Fitting a nanobody to an ArsR-type helix-turn-helix protein

The surface this nanobody covers joins the side of a helix to a neighbouring stretch of beta strands, and it offers a mix of aromatic, polar and charged side chains. It belongs to an HTH ArsR-type domain-containing protein from Halobacteriales.

Target sequence: MVRDLADDAPELQDVLDALDDPACRRIIMELRDPMTARELADATDIPLSTLYRKLDMLSEASLVDERTEIREDGHHTSRYRITVESVNISLTDDREFDVSIDRPPETTDERLERLWTEVRKET

Starting nanobody: QVQLQESGGGLVQTGGSLRLSCKASGRDSYGFAYAWSRQAPGKQREFVASISGIGGTTYYSGSVKGRFTVSRDNAKETVYLQMNDLKPEDSAVYYCAAREDGSLSTYLDDYDYWGRGTQVTVSS

Residues are numbered sequentially along each chain, with no antibody numbering scheme. Every structure and every effect on binding here is computed, not measured.

At the start, the binder's CDR1 and CDR2 loops lie against the target helix around Y52, R53 and D56, while CDR3 runs from Y52 across to the target's H75, H76 and S78. Each round makes replacements in the best design so far, the incumbent, and is compared with it.

Round 1. The replacement is S103I, in CDR3, and predicted affinity worsens. The binder's serine rests against target T77 and hydrogen bonds to the backbone of S78. With isoleucine, no reliable pose emerges. This starting arrangement may depend on the small hydroxyl-bearing side chain, and the starting design stays.

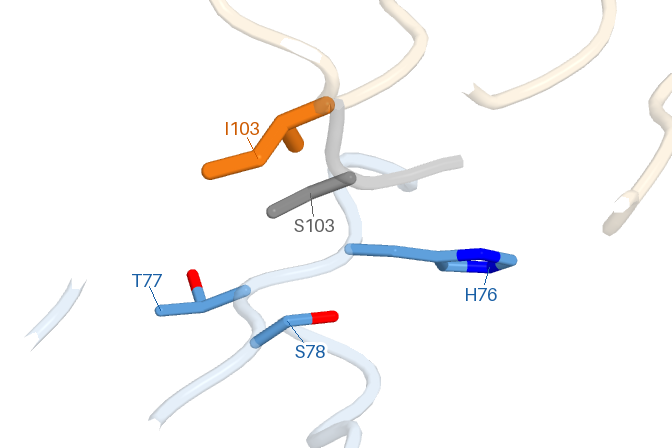
S103I beside target H76, T77 and S78, with the old side chain in gray, the new one in orange and target residues in blue. Dashes in these pictures mark polar contacts in a single prediction; the text follows the consensus of the predictions, so the two can differ.

Round 2. When G31S/D101V is introduced, predicted binding declines. G31 in CDR1 only grazes target Y52, while D101 in CDR3 hydrogen bonds to it through the binder's backbone. Valine keeps those backbone atoms, yet the variant cannot be placed with confidence. The old contacts don't reveal which replacement is responsible, and both are dropped.

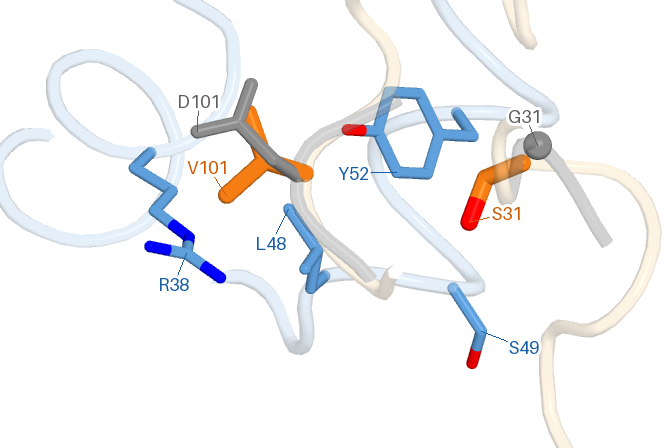
G31S/D101V laid onto the earlier design's pose, near target R38, L48, S49 and Y52.

Round 3. With Y59S in CDR2, the predicted verdict is essentially no change. The binder's tyrosine leans on target I70, and serine makes no lasting contact at all. That packing seems to contribute little in this pose. The incumbent keeps its tyrosine.

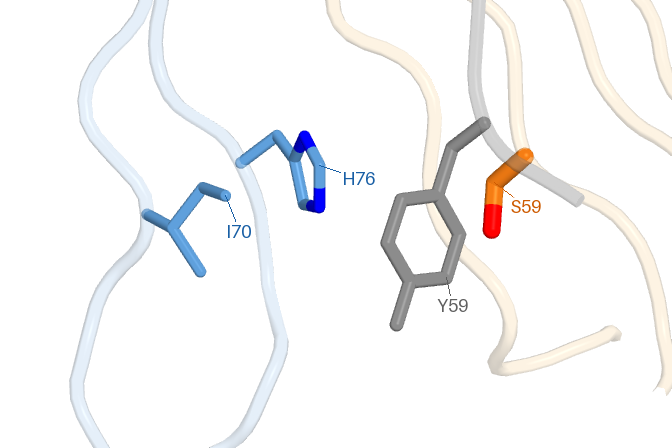
Y59S with target I70 and H76.

Round 4. For predicted binding, T106R is detrimental. This CDR3 threonine hydrogen bonds to the backbone of target G74, and the arginine variant has no dependable pose. A long, positive side chain may be a poor substitute for a short one working so close to the target's main chain. T106 stays.

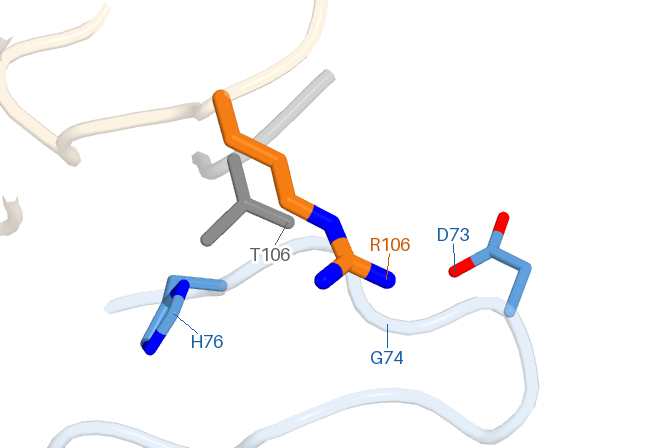
T106R with target D73, G74 and H76.

Round 5. Next is L104I/D110N, both in CDR3, and predicted affinity falls. L104 sits against target H76, and D110 hydrogen bonds to H75. The replacements look mild, one moving a branch point and the other removing a charge, but the model no longer settles on a pose. Either could be the cause, and neither is kept.

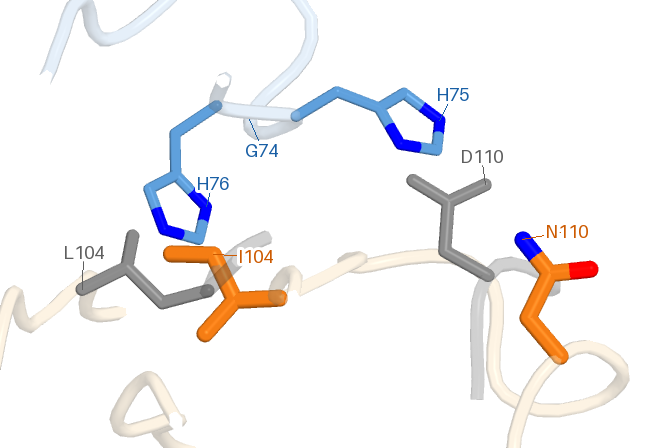
L104I/D110N with target G74, H75 and H76.

Round 6. When D101G/L104V goes into the incumbent, modelled binding weakens. The original residues supply a backbone hydrogen bond to target Y52 and packing against H76, while the variant's placement is uncertain. Glycine could loosen CDR3, and valine has less reach than leucine, but their effects can't be separated. The incumbent stands.

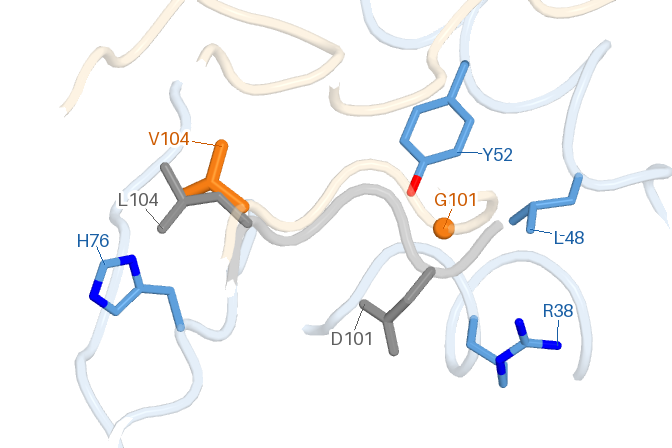
D101G/L104V with target R38, L48, Y52 and H76.

Round 7. With G55W/Y107N, the predicted verdict is a large improvement. G55 in CDR2 only brushes target E66, whereas tryptophan spreads across target L55, S59, V64, D65, E66 and Y80, where helix meets strands. In CDR3, N107 keeps the tyrosine's contact with target H75 but gives up D73. The pose shifts: binder T57 now hydrogen bonds to E66, and Y59 packs against and bonds to H76, while the S103 contact with T77 and the D110 bond to H75 disappear. Burying a broad ring on previously unused surface is the likeliest explanation, though it isn't tested alone. This pair becomes the incumbent.

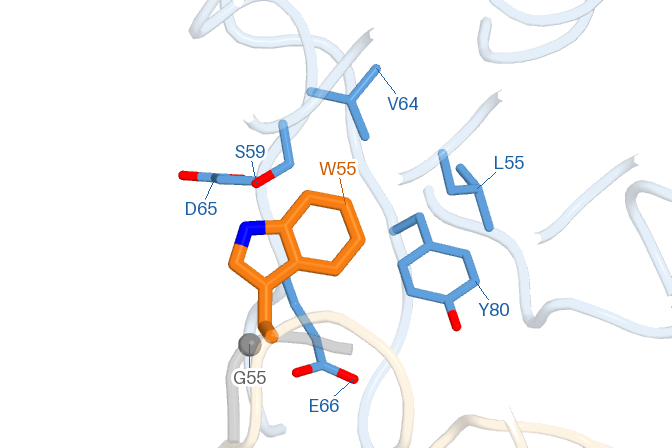
G55W with target L55, S59, V64, D65, E66 and Y80.

Round 8. T106D/N107F is predicted to be beneficial. In the shifted pose, binder T106 already hydrogen bonds to target H75 and H76 and pairs with the H76 backbone. Aspartate preserves that pairing, and packs against and bonds to both histidines. F107 adds target R71 to its contact with H75. A carboxylate suits histidine donors and an aromatic face suits arginine, so both may help. The gain comes even though binder R99 approaches the like-charged R71 and D101 loses a bond to the backbone of target A37. Both replacements carry forward.

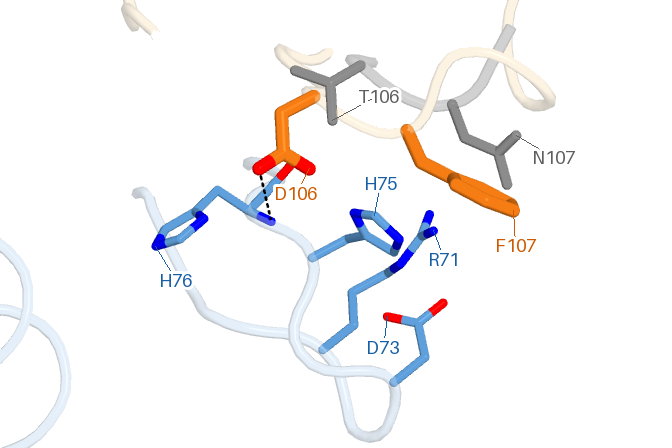
T106D/N107F with target R71, D73, H75 and H76.

Round 9. Y59F/S103F is tried, and predicted affinity drops sharply. Each replacement removes a hydroxyl. Binder F59 still touches target H76 but cannot hydrogen bond to it, and F103 exchanges a bond to the S78 backbone for packing on T36 and S78. Neighbouring L104 also loses its backbone pairing with S78. The missing H76 bond or the bulk of the ring at 103 could account for the drop, and the pair is discarded.

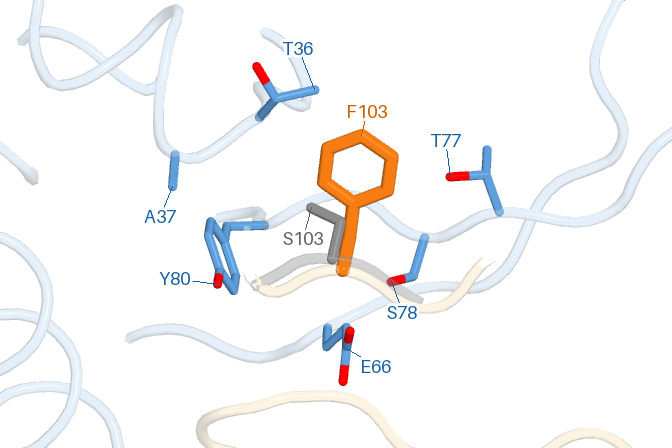
S103F with target T36, A37, E66, T77, S78 and Y80.

Round 10. When D101Y is introduced, predicted binding declines steeply. The binder's aspartate lies against target R38, a natural partner for an acid, while tyrosine goes to L48 and S49 instead. Target Y52 loses both its packing with binder Y30 and its hydrogen bond to the E100 backbone. The ring appears to buy new contacts by disturbing more useful ones, so D101 remains.

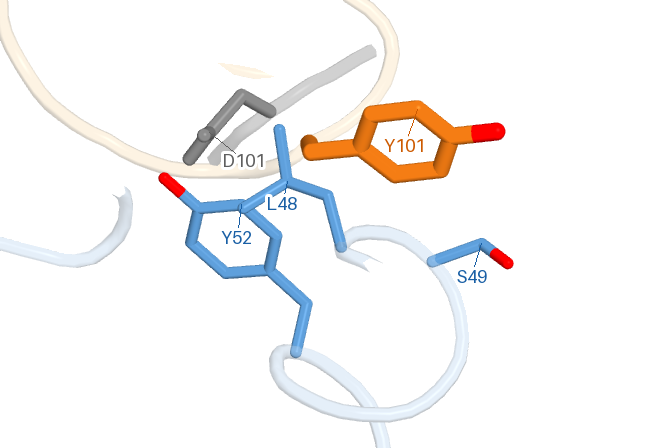
D101Y near target L48, S49 and Y52, with the old binder laid onto the new pose.

Round 11. With W55K/L104D, the predicted verdict is severe impairment. Lysine forms a salt bridge with target D65 and bonds to the E66 backbone, but abandons the tryptophan's broad packing and its hydrogen bond to target S59. D104 hardly reaches H76, and the leucine's backbone bonds to T77 and S78 are gone. The pose moves, and binder S52 and T57 both let go of E66. A new salt bridge seems poor compensation for disrupting both loops, and the incumbent is unchanged.

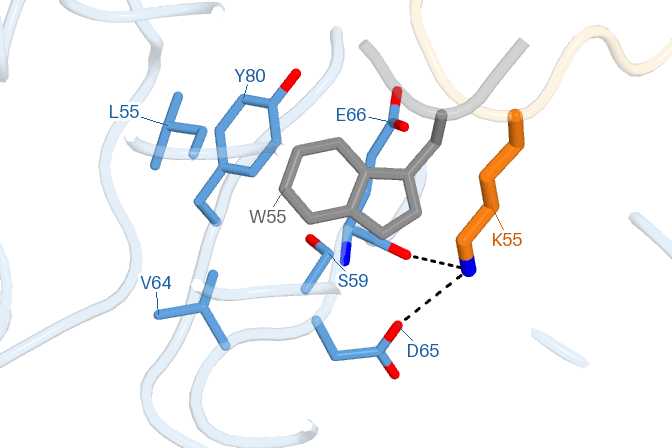
W55K with target L55, S59, V64, D65, E66 and Y80.

Round 12. For predicted binding, Y30F/D101E/F107Y is beneficial. Binder F30 keeps the packing on target Y52, R53 and D56 without the hydrogen bond to D56. The longer E101 reaches T36 and A37 and hydrogen bonds to the backbone of A37 and R38. Y107 touches R71 and H75 just as phenylalanine does. Elsewhere, binder S103 settles against S78, and R99 is no longer close to R71. Glutamate's extra reach is an appealing explanation, but the credit is shared, and all three enter the incumbent.

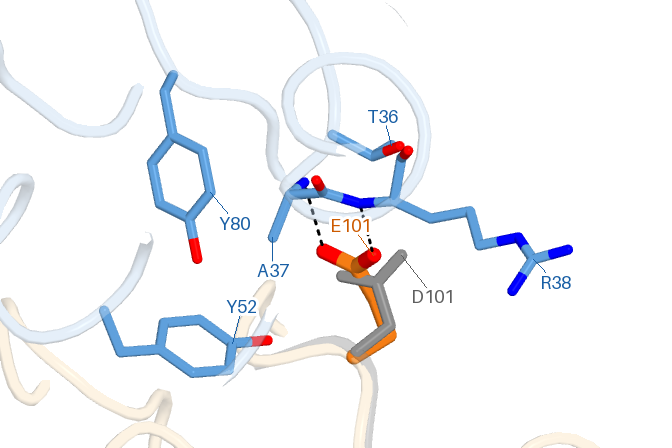
D101E with target T36, A37, R38, Y52 and Y80.

Round 13. The replacement is G31M, and predicted affinity falls a long way. Where glycine scarcely meets the target, methionine packs on S49 and Y52. However, the binder's adjacent F30 loses its hold on Y52, R53 and D56, and a new contact between binder I54 and target Y80 doesn't make up for it. Glycine probably leaves the room, or allows the loop shape, that F30 needs. It stays.

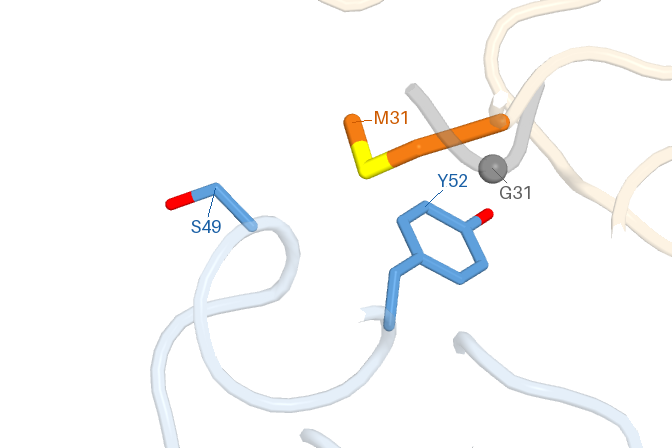
G31M with target S49 and Y52.

Round 14. When G31N/D106Y is introduced, modelled binding is much weaker, and no trustworthy pose remains. Asparagine adds a side chain at the CDR1 glycine beside target Y52, and tyrosine replaces the compact aspartate bonded to H75 and H76. Crowding at either site would fit the earlier rounds. Neither replacement is kept.

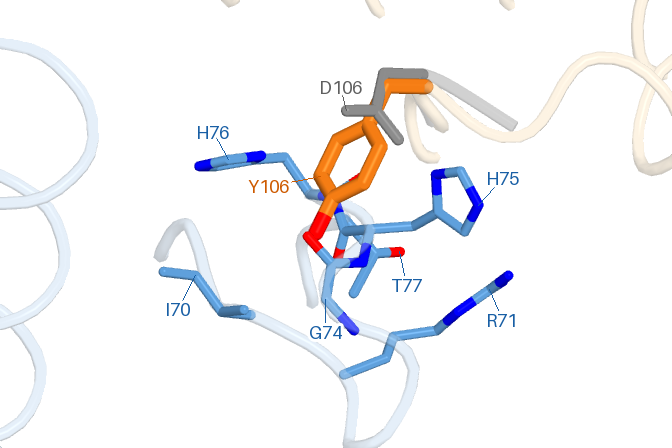
D106Y laid onto the earlier design's pose, near target I70, R71, G74, H75, H76 and T77.

Round 15. With S103I, the predicted verdict is improvement. The binder's serine now touches target S78 and bonds to Y80 through its backbone, while isoleucine packs among T36, S78 and Y80. E101 loses its contact with T36, and L104 its backbone pairing with S78. The same replacement hurts in round 1, but the shifted pose and intervening replacements seem to have put this position in a nook suited to a branched hydrophobic side chain. I103 joins the incumbent.

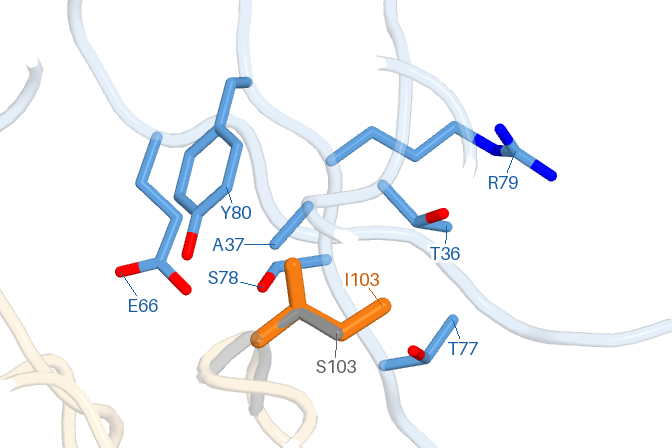
S103I with target T36, A37, E66, T77, S78, R79 and Y80.

Round 16. D28Y/I54Y is predicted to be strongly detrimental. Binder D28 forms a salt bridge with target R53, and I54 fits against target Y52, L55 and D56. With tyrosine at both positions, the model finds no convincing pose. Lost charge pairing, crowding against the helix or both may be responsible, and the incumbent stays.

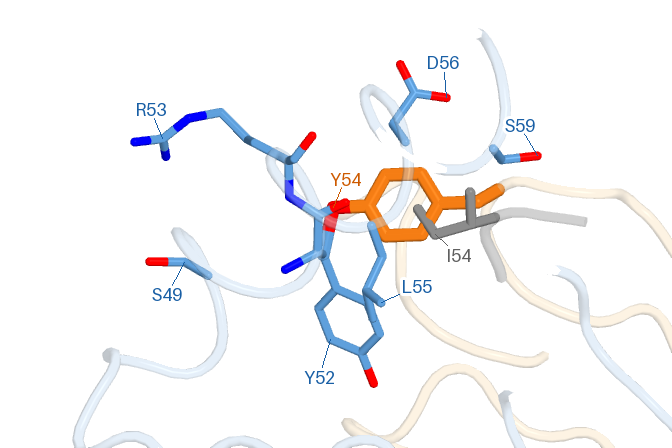
I54Y with target S49, Y52, R53, L55, D56 and S59.

The best design overall is the one from round 15. It carries Y30F/G55W/D101E/S103I/T106D, with position 107 back at its original tyrosine. Its interface is modelled with confidence, and its predicted binding is far better than the starting design's.

Final nanobody: QVQLQESGGGLVQTGGSLRLSCKASGRDSFGFAYAWSRQAPGKQREFVASISGIWGTTYYSGSVKGRFTVSRDNAKETVYLQMNDLKPEDSAVYYCAAREEGILSDYLDDYDYWGRGTQVTVSS

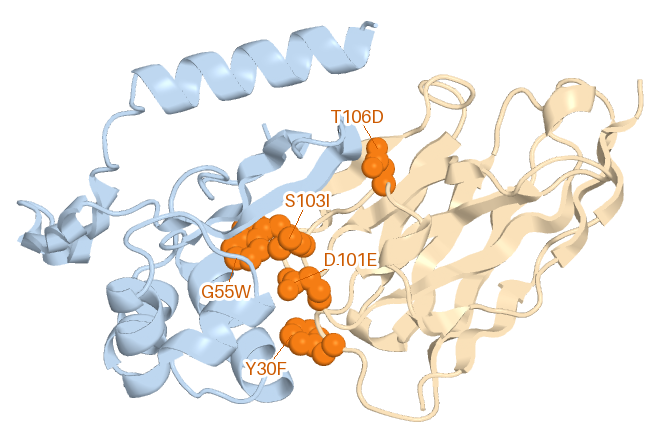
The whole final complex, with the target in pale blue, the binder in pale orange and the side chains that differ from the start as orange spheres.

Along the target helix, the predictions favor an aromatic at binder position 30 and isoleucine at 54 packing around Y52 and D56, glycine at 31, and an acid at 28 facing R53. Where helix meets strands, they favor tryptophan at binder position 55, with the hydroxyls of binder S52 and T57 bonding to target E66.

In CDR3, they favor glutamates at 100 and 101, which pair with target R38 and the A37 and R38 backbone, and isoleucine at 103 once the pose brings it to T36 and Y80. Binder L104 bonds to the strands through its backbone. The target's H75 and H76 suit a short hydrogen-bonding residue at 106 and tyrosine at binder position 59, while R71 suits an aromatic at 107 and an acid at 110.

The predictions argue against bulk at binder positions 31, 101 and 106, and against new contacts that displace those around target Y52. Replacing L104 or W55 also looks risky, though each is only replaced alongside another residue. Many of these preferences rest on such combined replacements, and position 103 shows that a preference can reverse as the surrounding interface changes.